Fitting a helical minibinder to an Arc family protein

A surface that mixes exposed hydrocarbon with charged groups poses a chemical problem: a binder has to cover the nonpolar patches without stripping water from charges that it cannot pair. The site considered here, on an Arc family DNA-binding protein from Stenotrophomonas maltophilia, was of this kind, with aromatic and aliphatic side chains set among acidic and basic ones along its helices.

Target sequence: MNDRHQTKPYPLRMSDELRARLEEEAKGMGRSLNAEILARLEASLTPVVERDFQKDFLGDMIFGSFQDEEDQALGDLDRTSVEGMVAWLRLVDAYREKRKQLESMVDEAWAIYQQEKADKEAAKKRKSTKATKVK

The binder had 77 residues and met the target with two helices and the loop between them.

Starting sequence: MEKEEEIEYYIKYVIKLFKKRDKLKAELGRLINEFGSEDDVDNDEYREIKRLASEIYEVEYEIVDSVRELERLEEEQ

Folding the sequences together gives this model.
Amino acid sequence: MNDRHQTKPYPLRMSDELRARLEEEAKGMGRSLNAEILARLEASLTPVVERDFQKDFLGDMIFGSFQDEEDQALGDLDRTSVEGMVAWLRLVDAYREKRKQLESMVDEAWAIYQQEKADKEAAKKRKSTKATKVK
Amino acid sequence: MEKEEEIEYYIKYVIKLFKKRDKLKAELGRLINEFGSEDDVDNDEYREIKRLASEIYEVEYEIVDSVRELERLEEEQ
């Protein structure tokens, strides 16, 4: 017995201005207005994890998430042939342009990390001068 | 040096540079994972990450230059 259901549409009112902005963003991403709205709603519901921010931020800032795409492409290339080496060269040209951005962003990421440490130490100092017992 | 021998030299050199790059990337990945599991990352750890990233970029520049030379040599034939 086969039972296929589509989720009922939910009527959503939005201003003409908001709709126009979302339609522009959807066009830039090559997807429908409905897909654009759903993607943004799903992203807004994703929790932010502060500890993972440190690790992911440092890794992304130094190598960037495009490193995974480069590593996958390199795995498919025969890096022992000139043809494979030339294909690798094309990837690295975009990576070279990104390097200047990464170097600047690494210094900024480090400054953010140091500021978070200072904020955490200040909060810890206030907490230790005022202890409260929870019943 | 014959052109075919020069091409073979550069191919071997680039393969060696790829191996060097792979080792450096593995070490950088290990350090990023190790530091991500720590509560506190100090300045020496930060500088080591930055140093490895720079060394990887230097190896990549040498690979790019060597592959461009390979392209030139093959097009002359």

No affinity was measured; all structures and outcomes here are computed predictions. Each design was made from, and compared with, the best one so far, called the parent sequence. All mutations were in the binder.

Design 1. V41K/N43E/E62Q ranked better than the starting sequence. In the loop, valine had touched target W110 and made a backbone hydrogen bond to Y113. Lysine kept both and also lay against target Q54, L58 and Y113, plausibly thanks to its long hydrocarbon stem. On helix 2, E43 settled against target W110, which asparagine had only grazed, while position 62 had no lasting contact before or after. The individual contributions were not separated, and all three mutations entered the parent sequence.

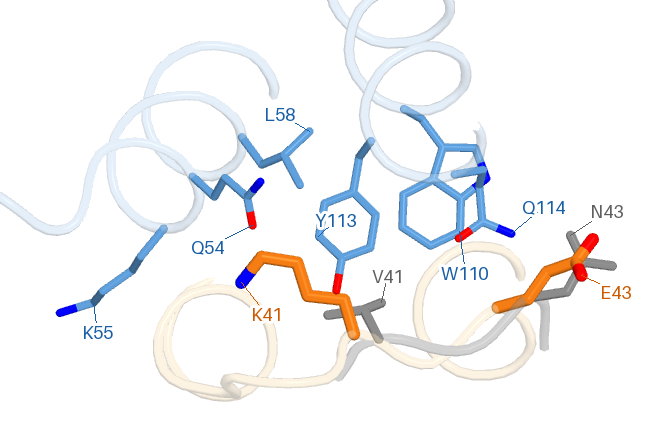
V41K and N43E near target Q54, L58, W110 and Y113, with old side chains gray, new ones orange and target residues blue. These views use one predicted model apiece and draw its polar contacts as dashes; the text goes by what most predictions agree on, which may be fewer bonds.

Design 2. K41L/E43Y/Y46F was a far poorer predicted binder. All three original residues had rested on target W110, and binder Y46, on helix 2, had also hydrogen-bonded to target D107. Phenylalanine lacks the hydroxyl for that bond, which may have contributed. The variant could not be placed reliably on the target, however, so its contacts remained unknown.

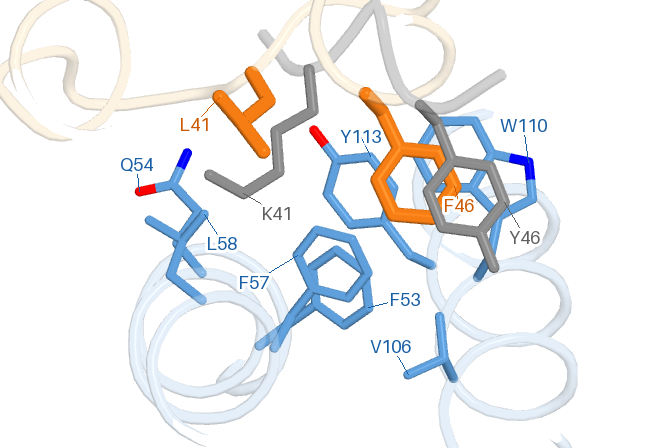
K41L and Y46F, shown with target L58, V106, W110 and Y113.

Design 3. F35H/K50L was predicted to be severely damaging. F35 on helix 1 had covered target L58 and W110, and K50 on helix 2 had formed salt bridges with target E103 and D107. No dependable model of the new complex emerged. A more polar ring on a greasy patch and a hydrocarbon facing carboxylates were both plausible causes.

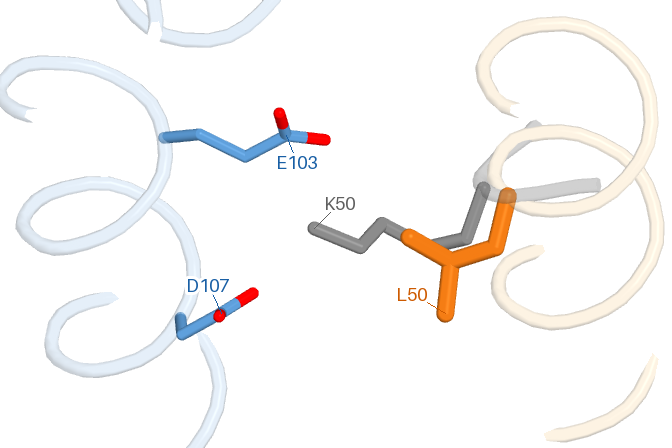
K50L beside target E103 and D107, with the variant superimposed on the earlier design's pose.

Design 4. K41R/I56H/V67L ranked far worse. Loop residue K41 had lain against target W110 and Y113. On helix 2, V67 had fitted among target M85, V86 and L89, while I56 had no consistent partner. Arginine preserves charge and leucine preserves hydrophobicity, but each is bigger than the residue it replaced. With the binder's placement uncertain, the contacts could not show whether size was the trouble.

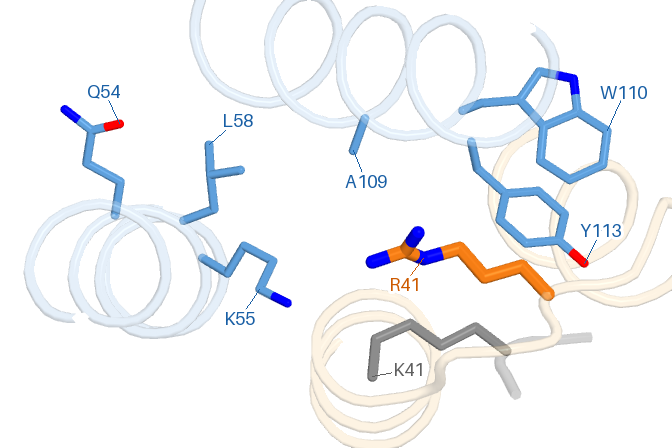
K41R, drawn with target Q54, L58, W110 and Y113.

Design 5. D40S/D42E/E74P was greatly inferior by the score. In the loop, S40 gave up the salt bridge to target K117, and E42 took it over while hydrogen-bonding to target Q54 and Y113. Between them, binder K41 lost its hold on target L58 and Y113, including the backbone hydrogen bond. Near the end of helix 2, proline removed a contact with target V82. Either the rearranged loop or proline's poor fit in a helix could have outweighed the new bonds.

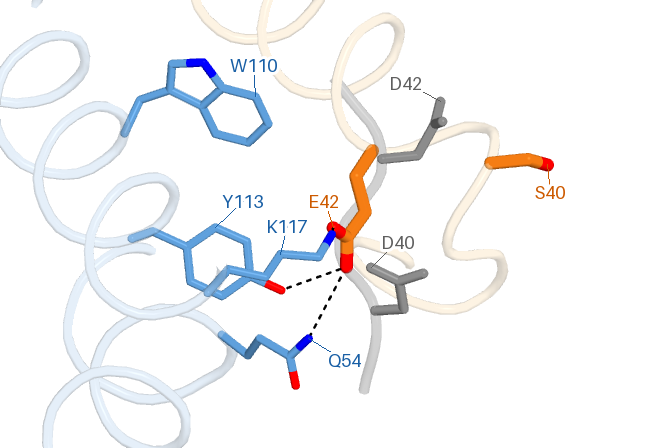
D42E and D40S near target Q54, W110, Y113 and K117.

Design 6. F35S/E43D gave a much poorer predicted binder. Binder F35 and E43 had both leaned on target W110, and both replacements were shorter, with serine lacking the ring altogether. Reduced coverage of that tryptophan was a reasonable inference, although the new complex was too uncertain to confirm it.

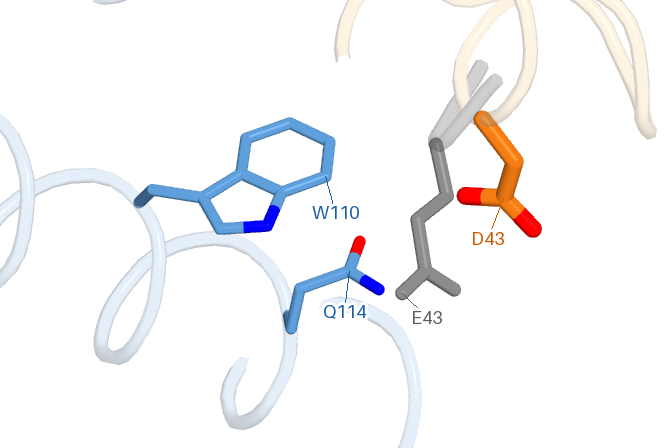
E43D beside target W110 and Q114, with the variant overlaid on the earlier design's pose.

Design 7. A53F/Y57D was predicted to be advantageous. On helix 2, alanine had scarcely reached target E103, whereas phenylalanine lay against R99, L102 and E103, probably using the nonpolar stems of the charged residues. Position 57 exchanged a hydrogen bond to target E103 for a salt bridge with R99. Binder I32 and F35 also gained contact with target V106, although the salt bridges from binder D40 and E71 disappeared. Both mutations were carried into the parent sequence.

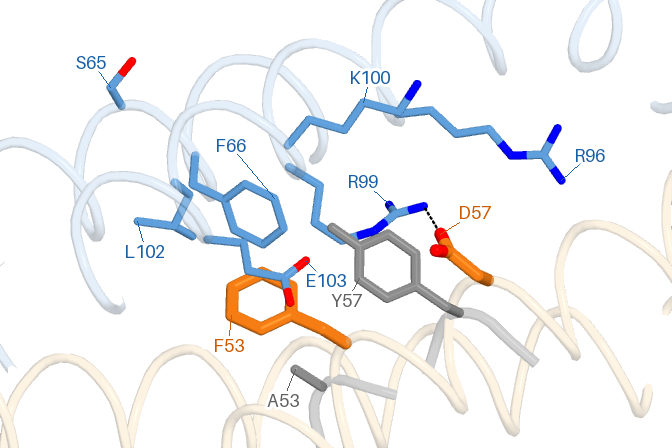
Y57D and A53F among target R96, R99, L102 and E103.

Design 8. F18Q/F53D/E60I ranked much worse. On helix 1, Q18 kept contact with target R79 but lost W88. D53 paired with target R99, yet left L102 and brought negative charge close to E103. On helix 2, E60 had touched target W88 and V92 and formed salt bridges with R96 and R99; isoleucine made only glancing contacts. The whole binder also shifted, making the blame hard to divide.

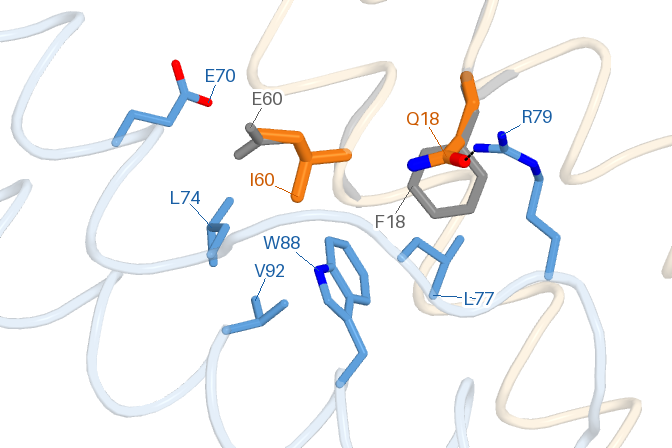
E60I and F18Q near target E70, R79, W88 and V92, with the old binder superimposed on the new pose.

Design 9. F18H/D22E/D39Y was predicted to be tolerated, with no clear gain. Histidine kept the contacts of F18 with target R79 and W88, suggesting that another flat ring could serve. Nearby, E22 retained the salt bridge to target R79 but approached the like charge of D71. In the loop, Y39 removed an acid near target D52, touched V48 and hydrogen-bonded to K120. The parent sequence stayed unchanged.

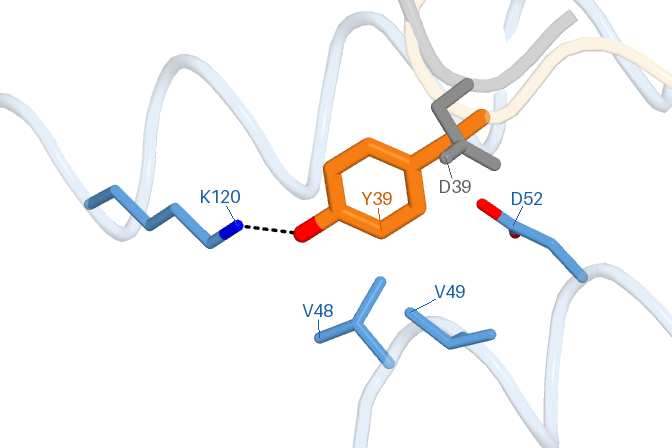
D39Y with target V48, V49, D52 and K120.

Design 10. L28W/R68F was inferior by the score. On helix 1, L28 had lacked a steady partner, while tryptophan reached target F63, F66 and R99. On helix 2, F68 rested on target L89, which arginine had only brushed. Meanwhile, binder I32 lost target L102 and V106, and binder F35 also lost V106. The added bulk may have made its contacts at the expense of existing ones.

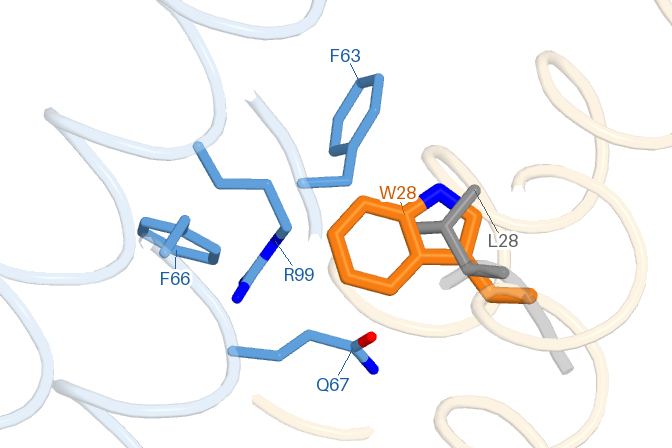
L28W among target F63, F66, Q67 and R99.

Design 11. K25A/K50M/E60K was predicted to be highly damaging. On helix 1, alanine lost the packing of K25 against target F66 and its salt bridge to E70. Neutral M50 could not replace the bridges to target E103 and D107. K60 did pair with target E70, but it abandoned the bridges to R96 and R99 and put positive charge beside the latter. Disrupted charge pairing was the likely explanation.

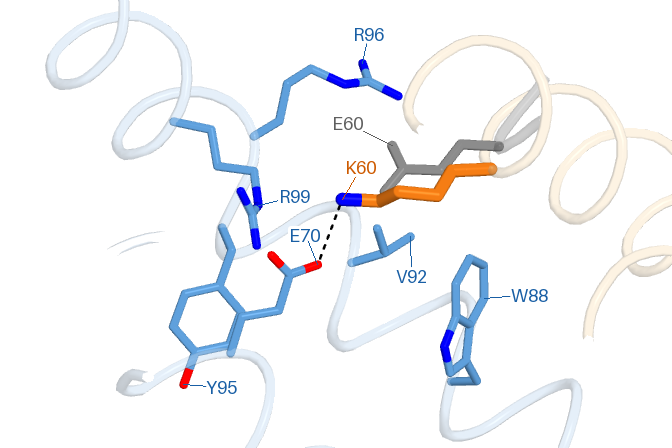
E60K with target E70, W88, R96 and R99.

Design 12. R30K/E74D ranked level with the parent sequence and was not kept. R30 on helix 1 had only skimmed target F63, and lysine made no persistent contact. D74 touched target V82 as glutamate had. Both mutations preserved charge and left the interface almost as it was.

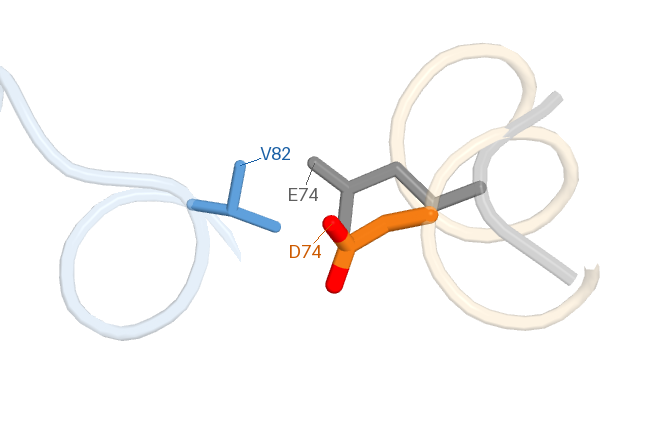
E74D next to target V82.

Design 13. G36N/D39Q/I49T was neither superior nor inferior by the score. Near the end of helix 1, where glycine had hardly met target K55, asparagine hydrogen-bonded to the backbone of target D56. Q39 removed the like charge near target D52, and T49 on helix 2 grazed target V106 just as isoleucine had. These contacts apparently mattered little on balance, and the mutations were dropped.

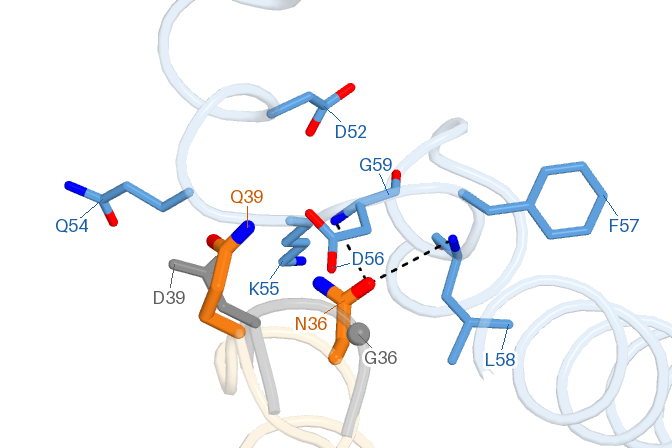
G36N and D39Q near target D52, K55 and D56.

Design 14. Y61W/E71Y left the ranking essentially unchanged. On helix 2, position 61 still lay against target R96 and position 71 against target V86, while binder D57 lost its salt bridge to target R99. The larger side chains found no new partners, and neither was retained.

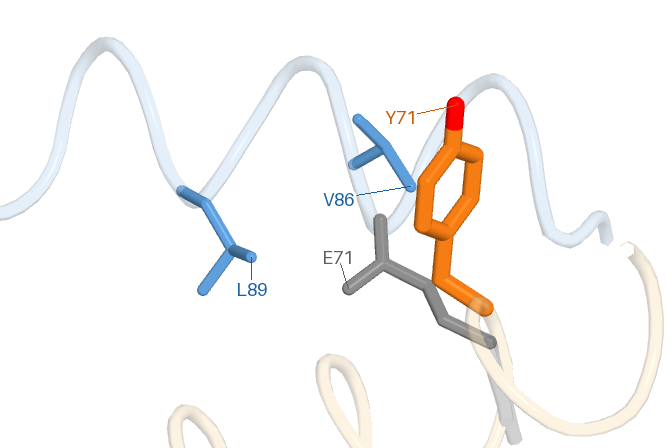
E71Y beside target V86 and L89.

Design 15. F18L/E60Q was a poorer predicted binder. Leucine, like glutamine at position 18 earlier, kept target R79 but lost W88, so hydrophobicity alone seemed not to replace a ring. Q60 made a hydrogen bond to target R99 in place of the salt bridges to R96 and R99 and the packing against W88 and V92. Since glutamine is about the size of glutamate, the missing charge may have mattered too.

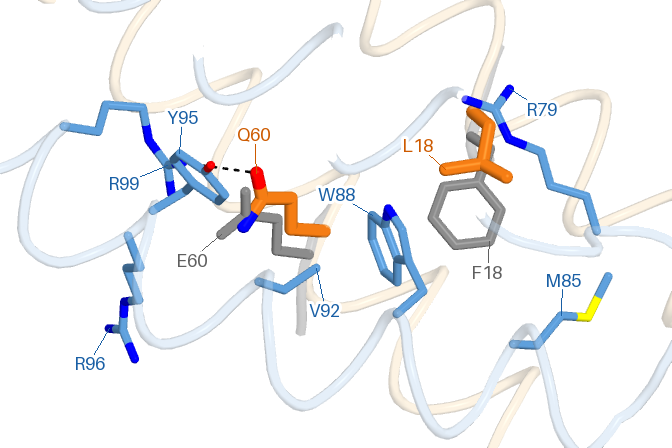
E60Q and F18L with target R79, W88, R96 and R99.

Design 16. I32L/V64A was superior by the score. On helix 1, isoleucine had faced target L102 and V106; leucine, which branches farther from the backbone, settled against L58, G59 and F63 instead. Binder N33 gained hydrogen bonds to target D60, and binder K25 reached target F63. On helix 2, alanine retained little of valine's contact with target L89. Better seating of helix 1 was a plausible cause, though neither mutation was tried alone. Both joined the parent sequence.

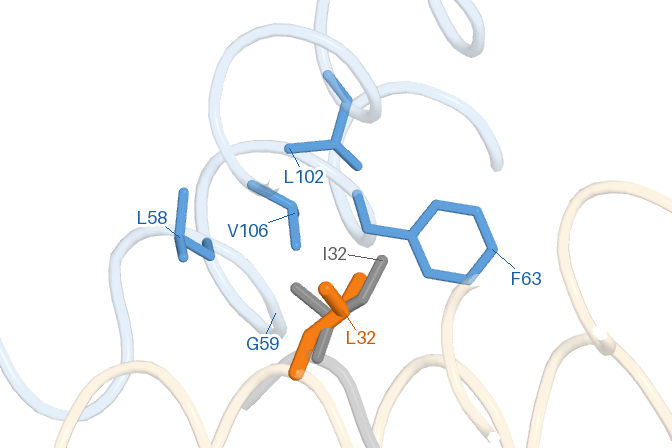
I32L among target L58, G59, F63, L102 and V106.

Design 17. E60W/I63D ranked worse. Tryptophan lay against target L89, V92 and D93 and hydrogen-bonded to the L89 backbone, but forfeited the salt bridges to R96 and R99. One turn along helix 2, I63 had touched target W88, whereas aspartate sat against target L89, an unpromising neighbor for a carboxylate. Binder I11 and I15 also lost their earlier contacts, so the cost may have extended to helix 1.

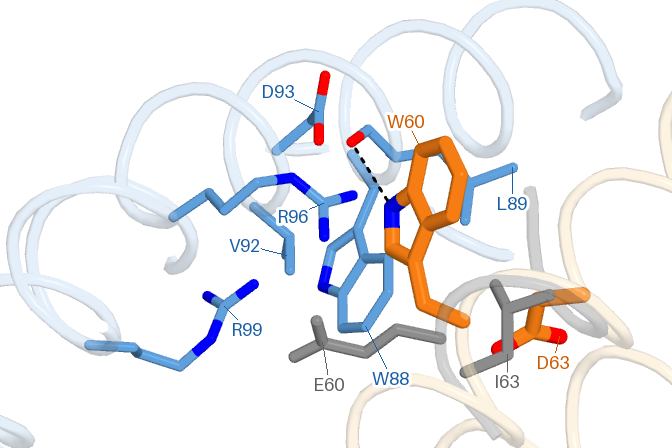
E60W and I63D near target W88, L89, V92, D93 and R96.

Design 16 was the best overall. It carried I32L/V41K/N43E/A53F/Y57D/E62Q/V64A, ranked far better than the starting sequence and had a confidently predicted interface.

Final sequence: MEKEEEIEYYIKYVIKLFKKRDKLKAELGRLLNEFGSEDDKDEDEYREIKRLFSEIDEVEYQIADSVRELERLEEEQ

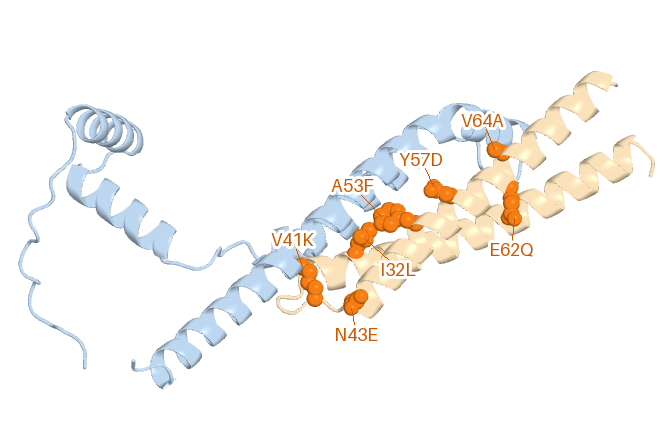
The final complex, with the target pale blue, the binder pale orange and side chains that differ from the start as orange spheres.

The predictions favored a binder that covered the target's exposed rings and aliphatic patches. Binder F35, K41, E43 and Y46 gathered around target W110, and every design that disturbed this group ranked far worse. Target W88 appeared to prefer a flat ring at binder position 18 and a nonpolar side chain at 63. Binder L32 against target L58 and F63, and binder F53 against target L102, each arrived in an improved design. Aliphatic side chains at binder positions 11, 14, 15 and 67 covered the patch around target V82 and M85.

The predictions also favored matched charges: acids at binder positions 57 and 60 facing the target's R96 and R99 patch, an acid at 22 for target R79, lysine at 50 for target E103 and D107, and lysine at 25 for target E70. Because mutations always came in groups, these preferences remained inferences. The changes to avoid, on this evidence, were replacing binder E60 or K50, making position 35 polar, loosening the loop's hold on target Y113, and adding bulk that displaced existing packing.